# Side-chain edits in an antibody Fv against a DNA-binding protein

The target was a DNA-binding protein, or possibly one domain of it: MDSVMQQFSDWLKGTIKETLNKLLEIERDDGYNELMNATETCKFLGVDYSTFQKYRYSDDFPKELPAKRWSKRAIKKWLENQI

The starting Fv, numbered sequentially along each chain, was: VH: QVQLVQSGAEVKKPGSSVKVSCKASGYTFTRYHIHWVRQAPGQGLEWIGYINPAYDYTEYNQKFKDKATITADESTNTAYMELSSLRSEDTAVYYCAREGPGLAYWGQGTLVTVSS VL: DIQMTQSPSTLSASVGDRVTITCSASSSVEIVHWYQQKPGKAPKLLIYTTDDLQSGVPARFSGSGSGTEFTLTISSLQPDDFATYYCHQDFSDPETFGQGTKVEVK

The two are predicted to dock like this:
């Protein structure tokens, strides 16, 4: 496999988890902003506001950027760690 | 254990300013917002605003936008609120509080008295 | 701004009574938080996210509600429960509190 194909393979390859996350990220032009407010984050996570507030203040939840906004990319990574 | 310790009571003249401090301990200071809440004598609670210390990012209740300035110092784990152009109606107890969920942890309050 | 209106403003009760305090929002707020305050003391969080007890809060306190209508209930009032109670919304800025409900000895 030549070096271009290896770089592409490595980009797509990785663990089954990383490939799935990449596909979800690529397939989901989900209409969400890269920085989501609380309502958008609740909808993205599929949880009510009460549950979101408990996630929000757990030690491992993504930091707000700068306030009351959460990175979609960081939320996706956090979800990976919950599995 | 989370602790918020505020500076002592202040007596001020109209037209002056005051800076109240709120020293935080027992948690990662930049992880949580610090809110400021006031309570005028015999009255209820009013939300002033908050700071996210990680970015020095503030939001204010529009009522206090020209009155209060909220800051934080990461090196001392201390939040501050400065009140400018003091008037007698600014007499109140001022609380700092850390969120999570709700306002879970409160300072002991700082009485600011404005009188001639 | 979302106005939070508590009812009643003052409540006279005896030890052992069931006490119910209501909080009405001028528009939907999803959840509320409840605080207890005694004279000369900072507020103390009792209930967060409508119905979850804060650590160290006695089980006689409970919360319920949704949308614009929320309640705090004390199932059997104790001497330590005579205080002023506030509801609080943090769903929409500016964050707002109810005007307070003073629970006093009958």
């Amino acid at each position: 496999m030549d070096s271009v194909m290896q770089q592409f393979s490595d980009w797509l390859k990785g663990t089954i988890k990383e490939t799935l996350n990449k596909l979800l990220e690529i397939e989901r032009d989900d209409g969400y902003n890269e920085l989501m407010n609380a309502t958008e984050t609740c909808k993205f996570l599929g949880v009510d506001y009460s549950t979101f507030q408990k996630y929000r203040y757990s030690d491992d939840f993504p930091k707000e950027l700068p306030a009351k906004r959460w990175s979609k990319r960081a939320i996706k990574k956090w979800l990976e760690n919950q599995i | 254990q989370v602790q918020l310790v505020q500076s002592g009571a202040e007596v001020k003249k109209p037209g002056s300013s005051v800076k109240v401090s709120c020293k935080a301990s027992g948690y990662t200071f930049t992880r949580y917002h610090i809110h400021w809440v006031r309570q005028a004598p015999g009255q209820g609670l009013e939300w002033i605003g908050y700071i996210n210390p990680a970015y020095d990012y503030t939001e204010y209740n529009q009522k206090f936008k020209d009155k209060a300035t909220i800051t934080a110092d990461e090196s001392t784990n201390t939040a501050y609120m400065e009140l400018s152009s003091l008037r007698s109606e600014d007499t109140a107890v001022y609380y700092c509080a850390r969120e999570g969920p709700g306002l879970a942890y409160w300072g002991q309050g700082t009485l600011v008295t404005v009188s001639s | 701004d979302i106005q939070m209106t508590q009812s009643p403003s003052t409540l006279s009760a005896s030890v052992g009574d069931r006490v119910t305090i209501t909080c009405s929002a001028s528009s939907s707020v999803e959840i509320v938080h409840w605080y207890q305050q005694k004279p000369g003391k900072a507020p103390k969080l009792l209930i967060y996210t409508t119905d979850d007890l804060q650590s160290g809060v006695p089980a006689r306190f409970s919360g319920s509600g949704s949308g614009t209508e929320f309640t705090l209930t004390i199932s059997s009032l104790q001497p330590d429960d005579f205080a002023t109670y506030y509801c609080h919304q943090d769903f929409s800025d500016p964050e707002t509190f109810g005007q307070g409900t003073k629970v006093e000895v009958k």

All structures and binding changes described here were computed from a model, and none was measured.

Variant 1. VH Y55R: predicted binding deteriorated relative to the starting design, which remained the current lead. In CDR-H2, Tyr55 had rested against target Leu65 and Pro66, whereas arginine reached only Pro66. VH Tyr50 also lost its packing on target Ala67, and VH Asn52 its hydrogen bond to the Pro66 backbone. This nonpolar stretch of loop probably suited a ring better than a flexible, charged chain.

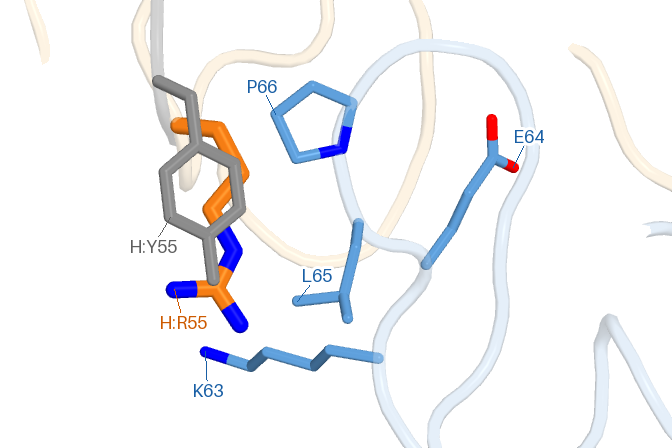
VH Y55R beside target Lys63, Glu64, Leu65 and Pro66, with the old side chain gray, the new one orange and target residues blue. Each close-up shows one of several predicted models, with close polar atoms joined by dashes; the text follows the consensus of the predictions, so the two can differ.

Variant 2. Following VH H33W, the Fv was expected to bind less tightly. His33 of CDR-H1 had lightly touched target Arg56, Glu64, Pro66 and Ala67. The tryptophan could not be placed reliably, so crowding by its larger ring was only a possible explanation.

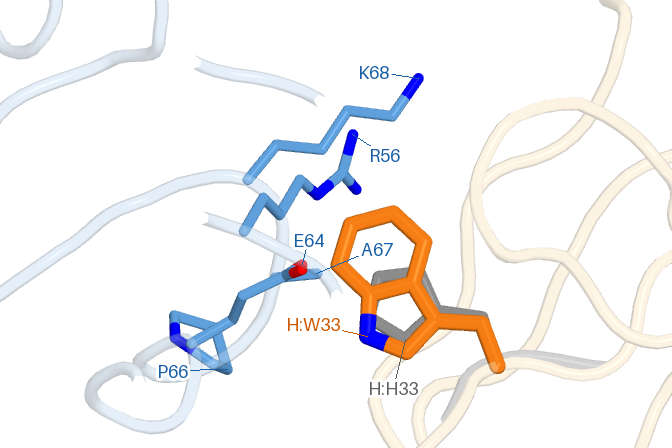
VH H33W, laid onto the earlier design's pose, near target Arg56, Glu64, Pro66, Ala67 and Lys68.

Variant 3. The net result of VH Y57F was essentially unchanged predicted binding. Either ring at this CDR-H2 position lay against target Pro66 and Ala67, suggesting that the hydroxyl added little. Tyrosine was retained.

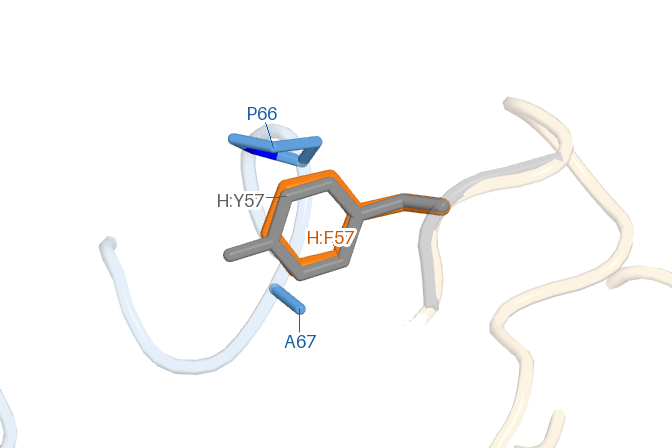
VH Y57F at target Pro66 and Ala67, with the old binder laid onto the new pose.

Variant 4. According to the prediction, the VH P101L variant bound better than the current lead, and so replaced it. Pro101 of CDR-H3 had packed against target Tyr57 alone, while leucine extended to Gln53 and Lys54 as well. Broader coverage of this helical surface apparently outweighed the loss of a hydrogen bond from VH Arg31 to the backbone of target Asp59.

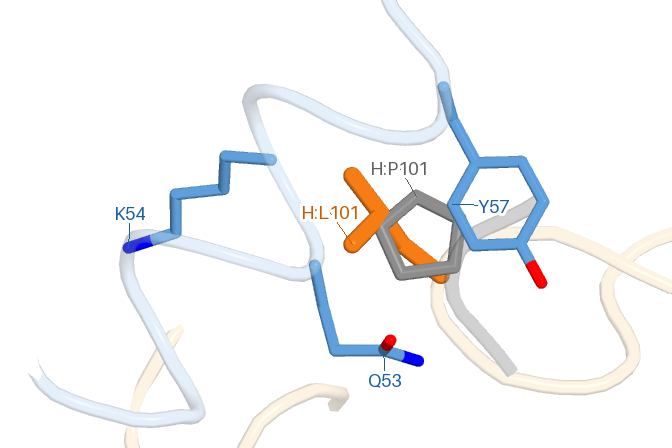
VH P101L with target Gln53, Lys54 and Tyr57.

Variant 5. The effect of VH Y32R was to boost predicted binding, and the edit was carried forward. Arginine preserved this CDR-H1 position's packing on target Tyr57 and added a hydrogen bond to that residue's backbone, a natural role for a long side chain tipped with donors. VH Arg31 also regained its bond to target Asp59. Both bonds may have contributed.

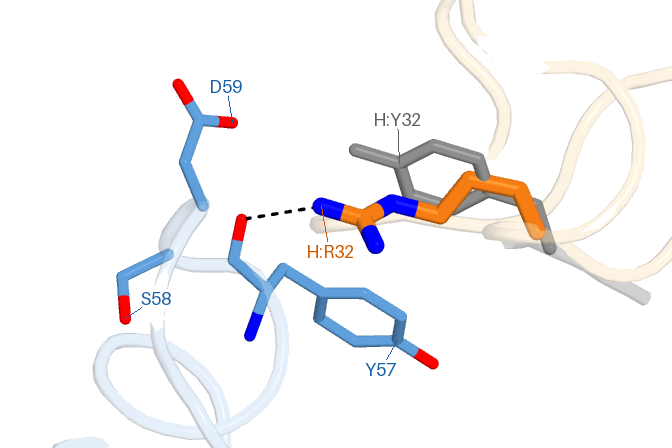
VH Y32R with target Tyr57, Ser58 and Asp59.

Variant 6. VH G100Y: modelled binding deteriorated sharply against the current lead. Gly100 of CDR-H3 had only grazed target Tyr57, and the new ring packed against it. The added contact did not explain the loss, but the loop may have needed glycine's small size or backbone freedom.

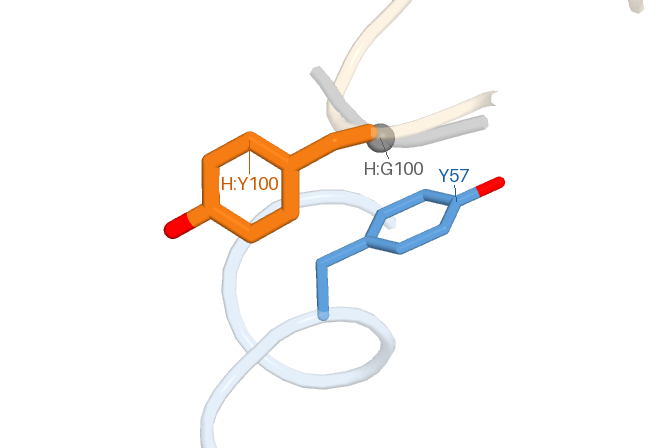
VH G100Y beside target Tyr57.

Variant 7. Following VH Y57F, now on the VH Y32R/P101L background, the Fv was predicted to bind about as tightly as the current lead. Packing on target Pro66 and Ala67 again survived removal of the hydroxyl, and again the edit was not kept.

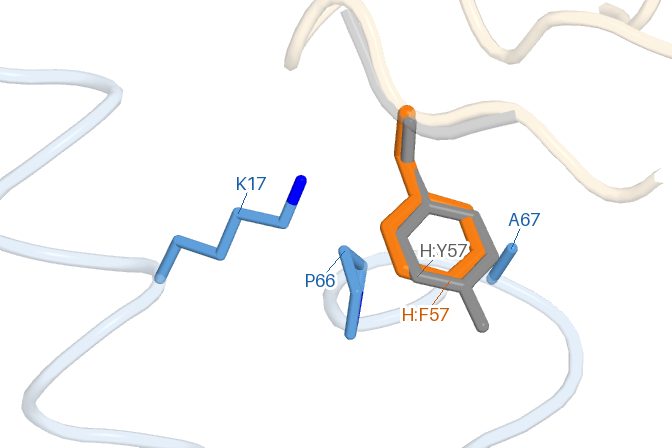
VH Y57F with target Lys17, Pro66 and Ala67, the old binder laid onto the new pose.

Variant 8. The outcome of VH G100L was much poorer predicted binding. Like tyrosine before it, leucine turned a glancing contact with target Tyr57 into packing. Large losses with both an aromatic and an aliphatic residue pointed to a need for glycine's compactness or flexibility, although no small replacement was tried.

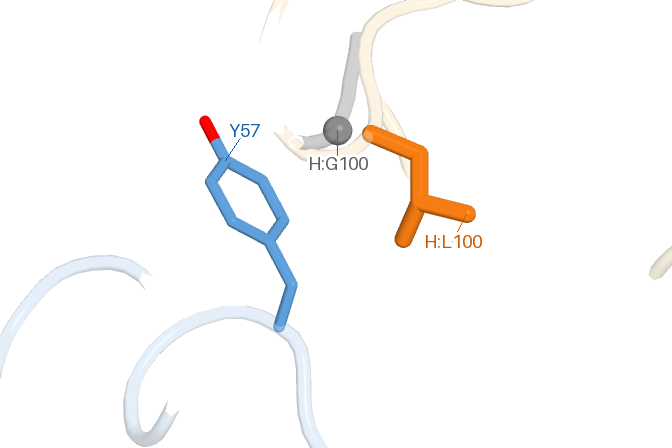
VH G100L beside target Tyr57.

Variant 9. In the model, the VH Y50W variant bound worse than the current lead. Tyr50 of CDR-H2 had contacted target Ala67 and Lys68, but tryptophan kept only Lys68. VH His33 gained packing on that lysine, while VH Arg31 lost its bond to the target Asp59 backbone. The larger ring seemed to disturb the fit beyond its own position.

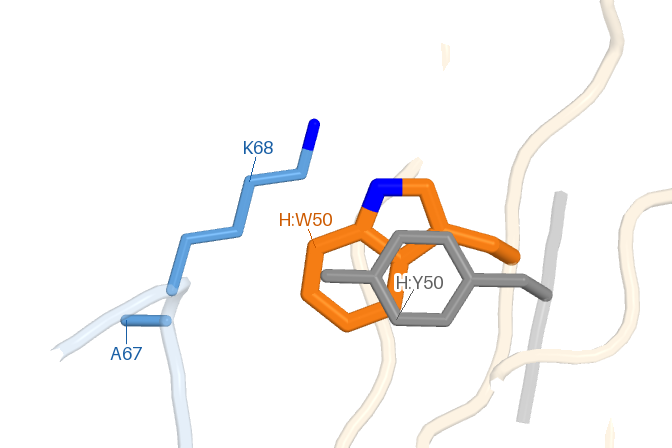
VH Y50W with target Ala67 and Lys68.

Variant 10. What VH N52G did was reduce predicted binding. Asn52 of CDR-H2 had formed a hydrogen bond to the backbone of target Pro66, whereas glycine made no lasting contact. The missing amide, a looser loop, or both could have accounted for the decline.

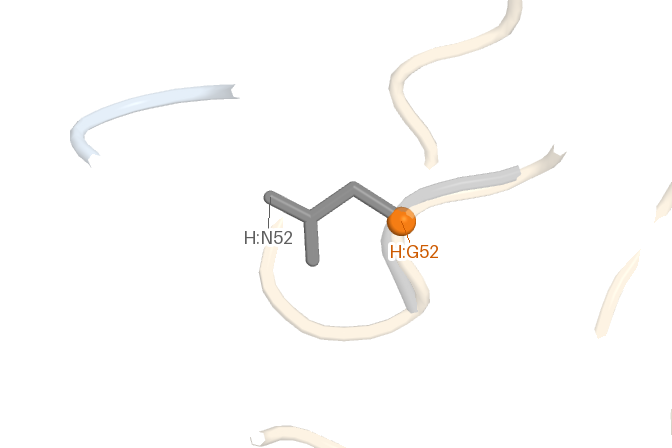
VH N52G, with the old binder laid onto the new pose and no target residue near enough to draw.

Variant 11. VL Y48L: computed binding fell below that of the current lead. This framework tyrosine had by then only brushed target Lys54, and leucine made no consistent contact. A salt bridge that appeared between VL Glu95 and target Lys68 evidently did not compensate. The ring may have supported neighboring loops, since its direct contact was slight.

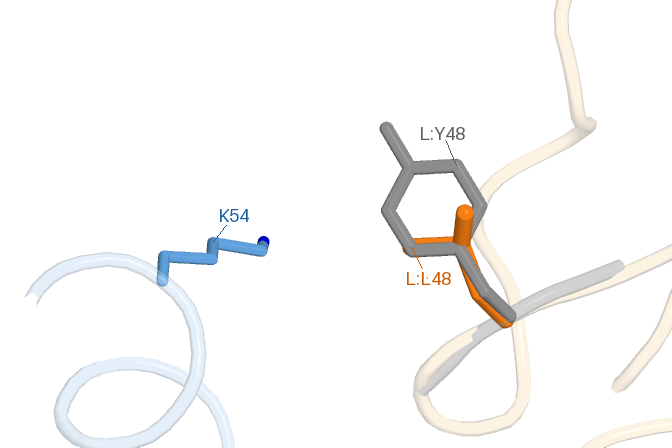
VL Y48L near target Lys54.

Variant 12. After VL I31V, the Fv was expected to bind about as tightly as before. Valine, one carbon smaller but likewise branched and nonpolar, maintained this CDR-L1 position's packing on target Tyr49 and Ser50. The current lead kept isoleucine.

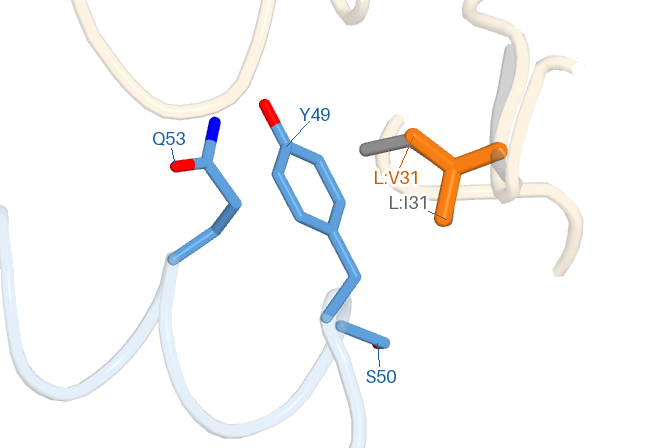
VL I31V with target Tyr49, Ser50 and Gln53.

Variant 13. The net result of VL E95W was improved predicted binding, and this variant became the current lead. Glutamate and tryptophan alike made only marginal contact from CDR-L3 to target Lys68. Elsewhere, VH His33 exchanged a hydrogen bond to target Glu64 for packing against it. These contacts left the gain largely unexplained, although the indole might have helped seat the surrounding loops.

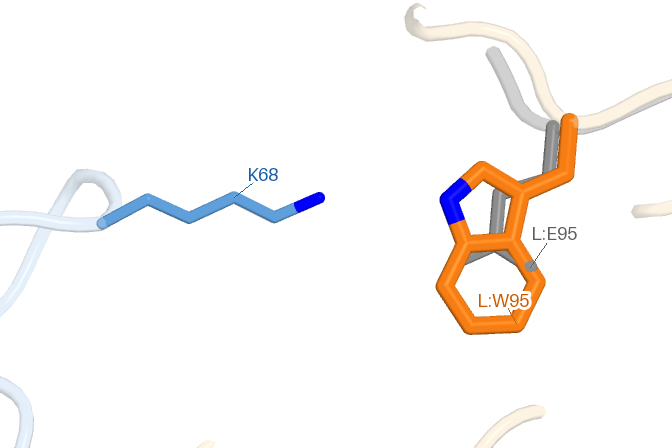
VL E95W near target Lys68.

Variant 14. According to the prediction, the VH Y50L variant bound worse than the current lead. Tyrosine had packed against target Lys68, which leucine scarcely reached. VH His33 shifted from target Glu64 to Ala67, and VH Tyr55 lost target Lys63. VH Glu59 gained a salt bridge to target Lys68, and VH Asn52 recovered a bond to the target Pro66 backbone that the current lead lacked, yet these did not make up the difference. Taken with the tryptophan variant, this suggested that tyrosine's size and shape suited the site.

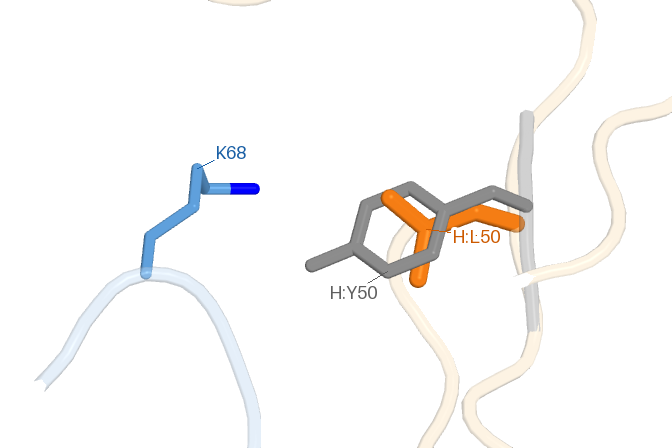
VH Y50L beside target Lys68.

Variant 15. The effect of VL D52K was to weaken modelled binding. Asp52 of CDR-L2 had formed a salt bridge with target Lys54. The new lysine found no stable partner, and VL Thr49 also lost its packing on Lys54. Replacing an attractive pair with like charges was the probable cause.

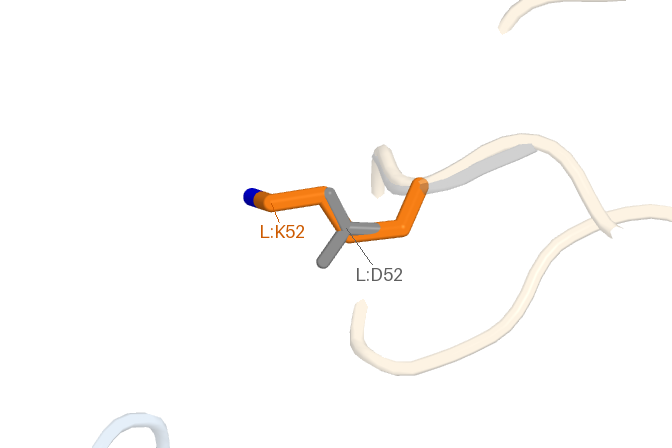
VL D52K, with the old binder laid onto the new pose and no target residue close enough to show.

Variant 16. VL D90M: predicted binding declined relative to the current lead. Asp90 of CDR-L3 had skimmed target Tyr49 and Gln53, and methionine kept only the faint contact with Tyr49. VH Tyr55 also lost its packing on target Lys63. With so little direct contact at stake, the cost may have been indirect.

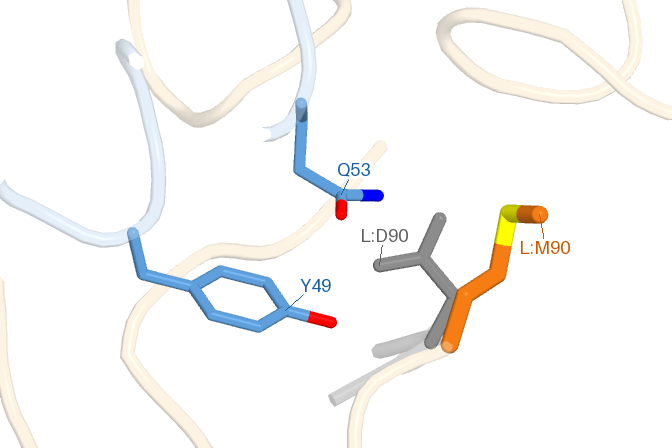
VL D90M near target Tyr49 and Gln53.

Variant 17. Following VH E99A, the Fv was predicted to bind about as tightly as the current lead, which was retained. Glu99 of CDR-H3 had formed a salt bridge with target Arg56 and had both hydrogen-bonded to and packed against target Tyr57. Alanine merely grazed Tyr57. The glutamate had also lain close to target Glu64, however, so relief from charge repulsion may have balanced the lost contacts.

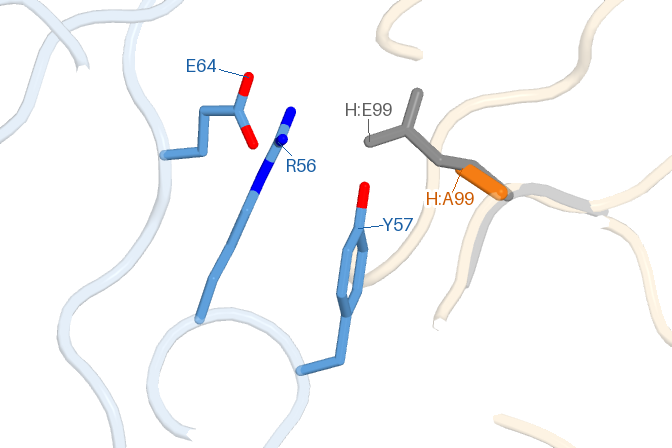
VH E99A with target Arg56, Tyr57 and Glu64.

The best design combined VH Y32R/P101L with VL E95W. Its interface was modelled with confidence, and it was predicted to bind far better than the starting Fv.

Its sequence was: VH: QVQLVQSGAEVKKPGSSVKVSCKASGYTFTRRHIHWVRQAPGQGLEWIGYINPAYDYTEYNQKFKDKATITADESTNTAYMELSSLRSEDTAVYYCAREGLGLAYWGQGTLVTVSS VL: DIQMTQSPSTLSASVGDRVTITCSASSSVEIVHWYQQKPGKAPKLLIYTTDDLQSGVPARFSGSGSGTEFTLTISSLQPDDFATYYCHQDFSDPWTFGQGTKVEVK

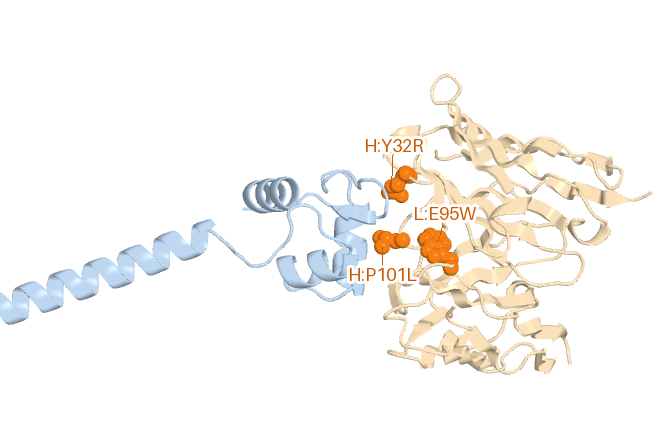
The final complex, with the target pale blue, the Fv pale orange and the side chains that differ from the start as orange spheres.

At the target's helical surface, the predictions favored a nonpolar leucine at VH 101, spanning target Gln53, Lys54 and Tyr57. They also favored arginine at VH 32, bonding to the backbone of target Tyr57 while VH Arg31 reached that of Asp59. An acid at VL 52 complemented target Lys54. VL Glu30, Ile31 and Phe91 packed around target Tyr49, with valine serving about equally at VL 31.

Along target residues 63 to 68, the predictions favored aromatic rings: tyrosine at VH 50 and VH 55, and tyrosine or phenylalanine at VH 57. VL Asp93, which was never edited, paired with target Lys68. Tryptophan at VL 95, tyrosine at VL 48 and aspartate at VL 90 were preferred despite little direct contact, whereas the well-connected VH Glu99 could give way to alanine.

The predictions weighed most heavily against bulk in place of VH Gly100. They also disfavored tryptophan at VH 33, tryptophan or leucine at VH 50, glycine in place of VH Asn52, and a positively charged side chain at VH 55 or VL 52.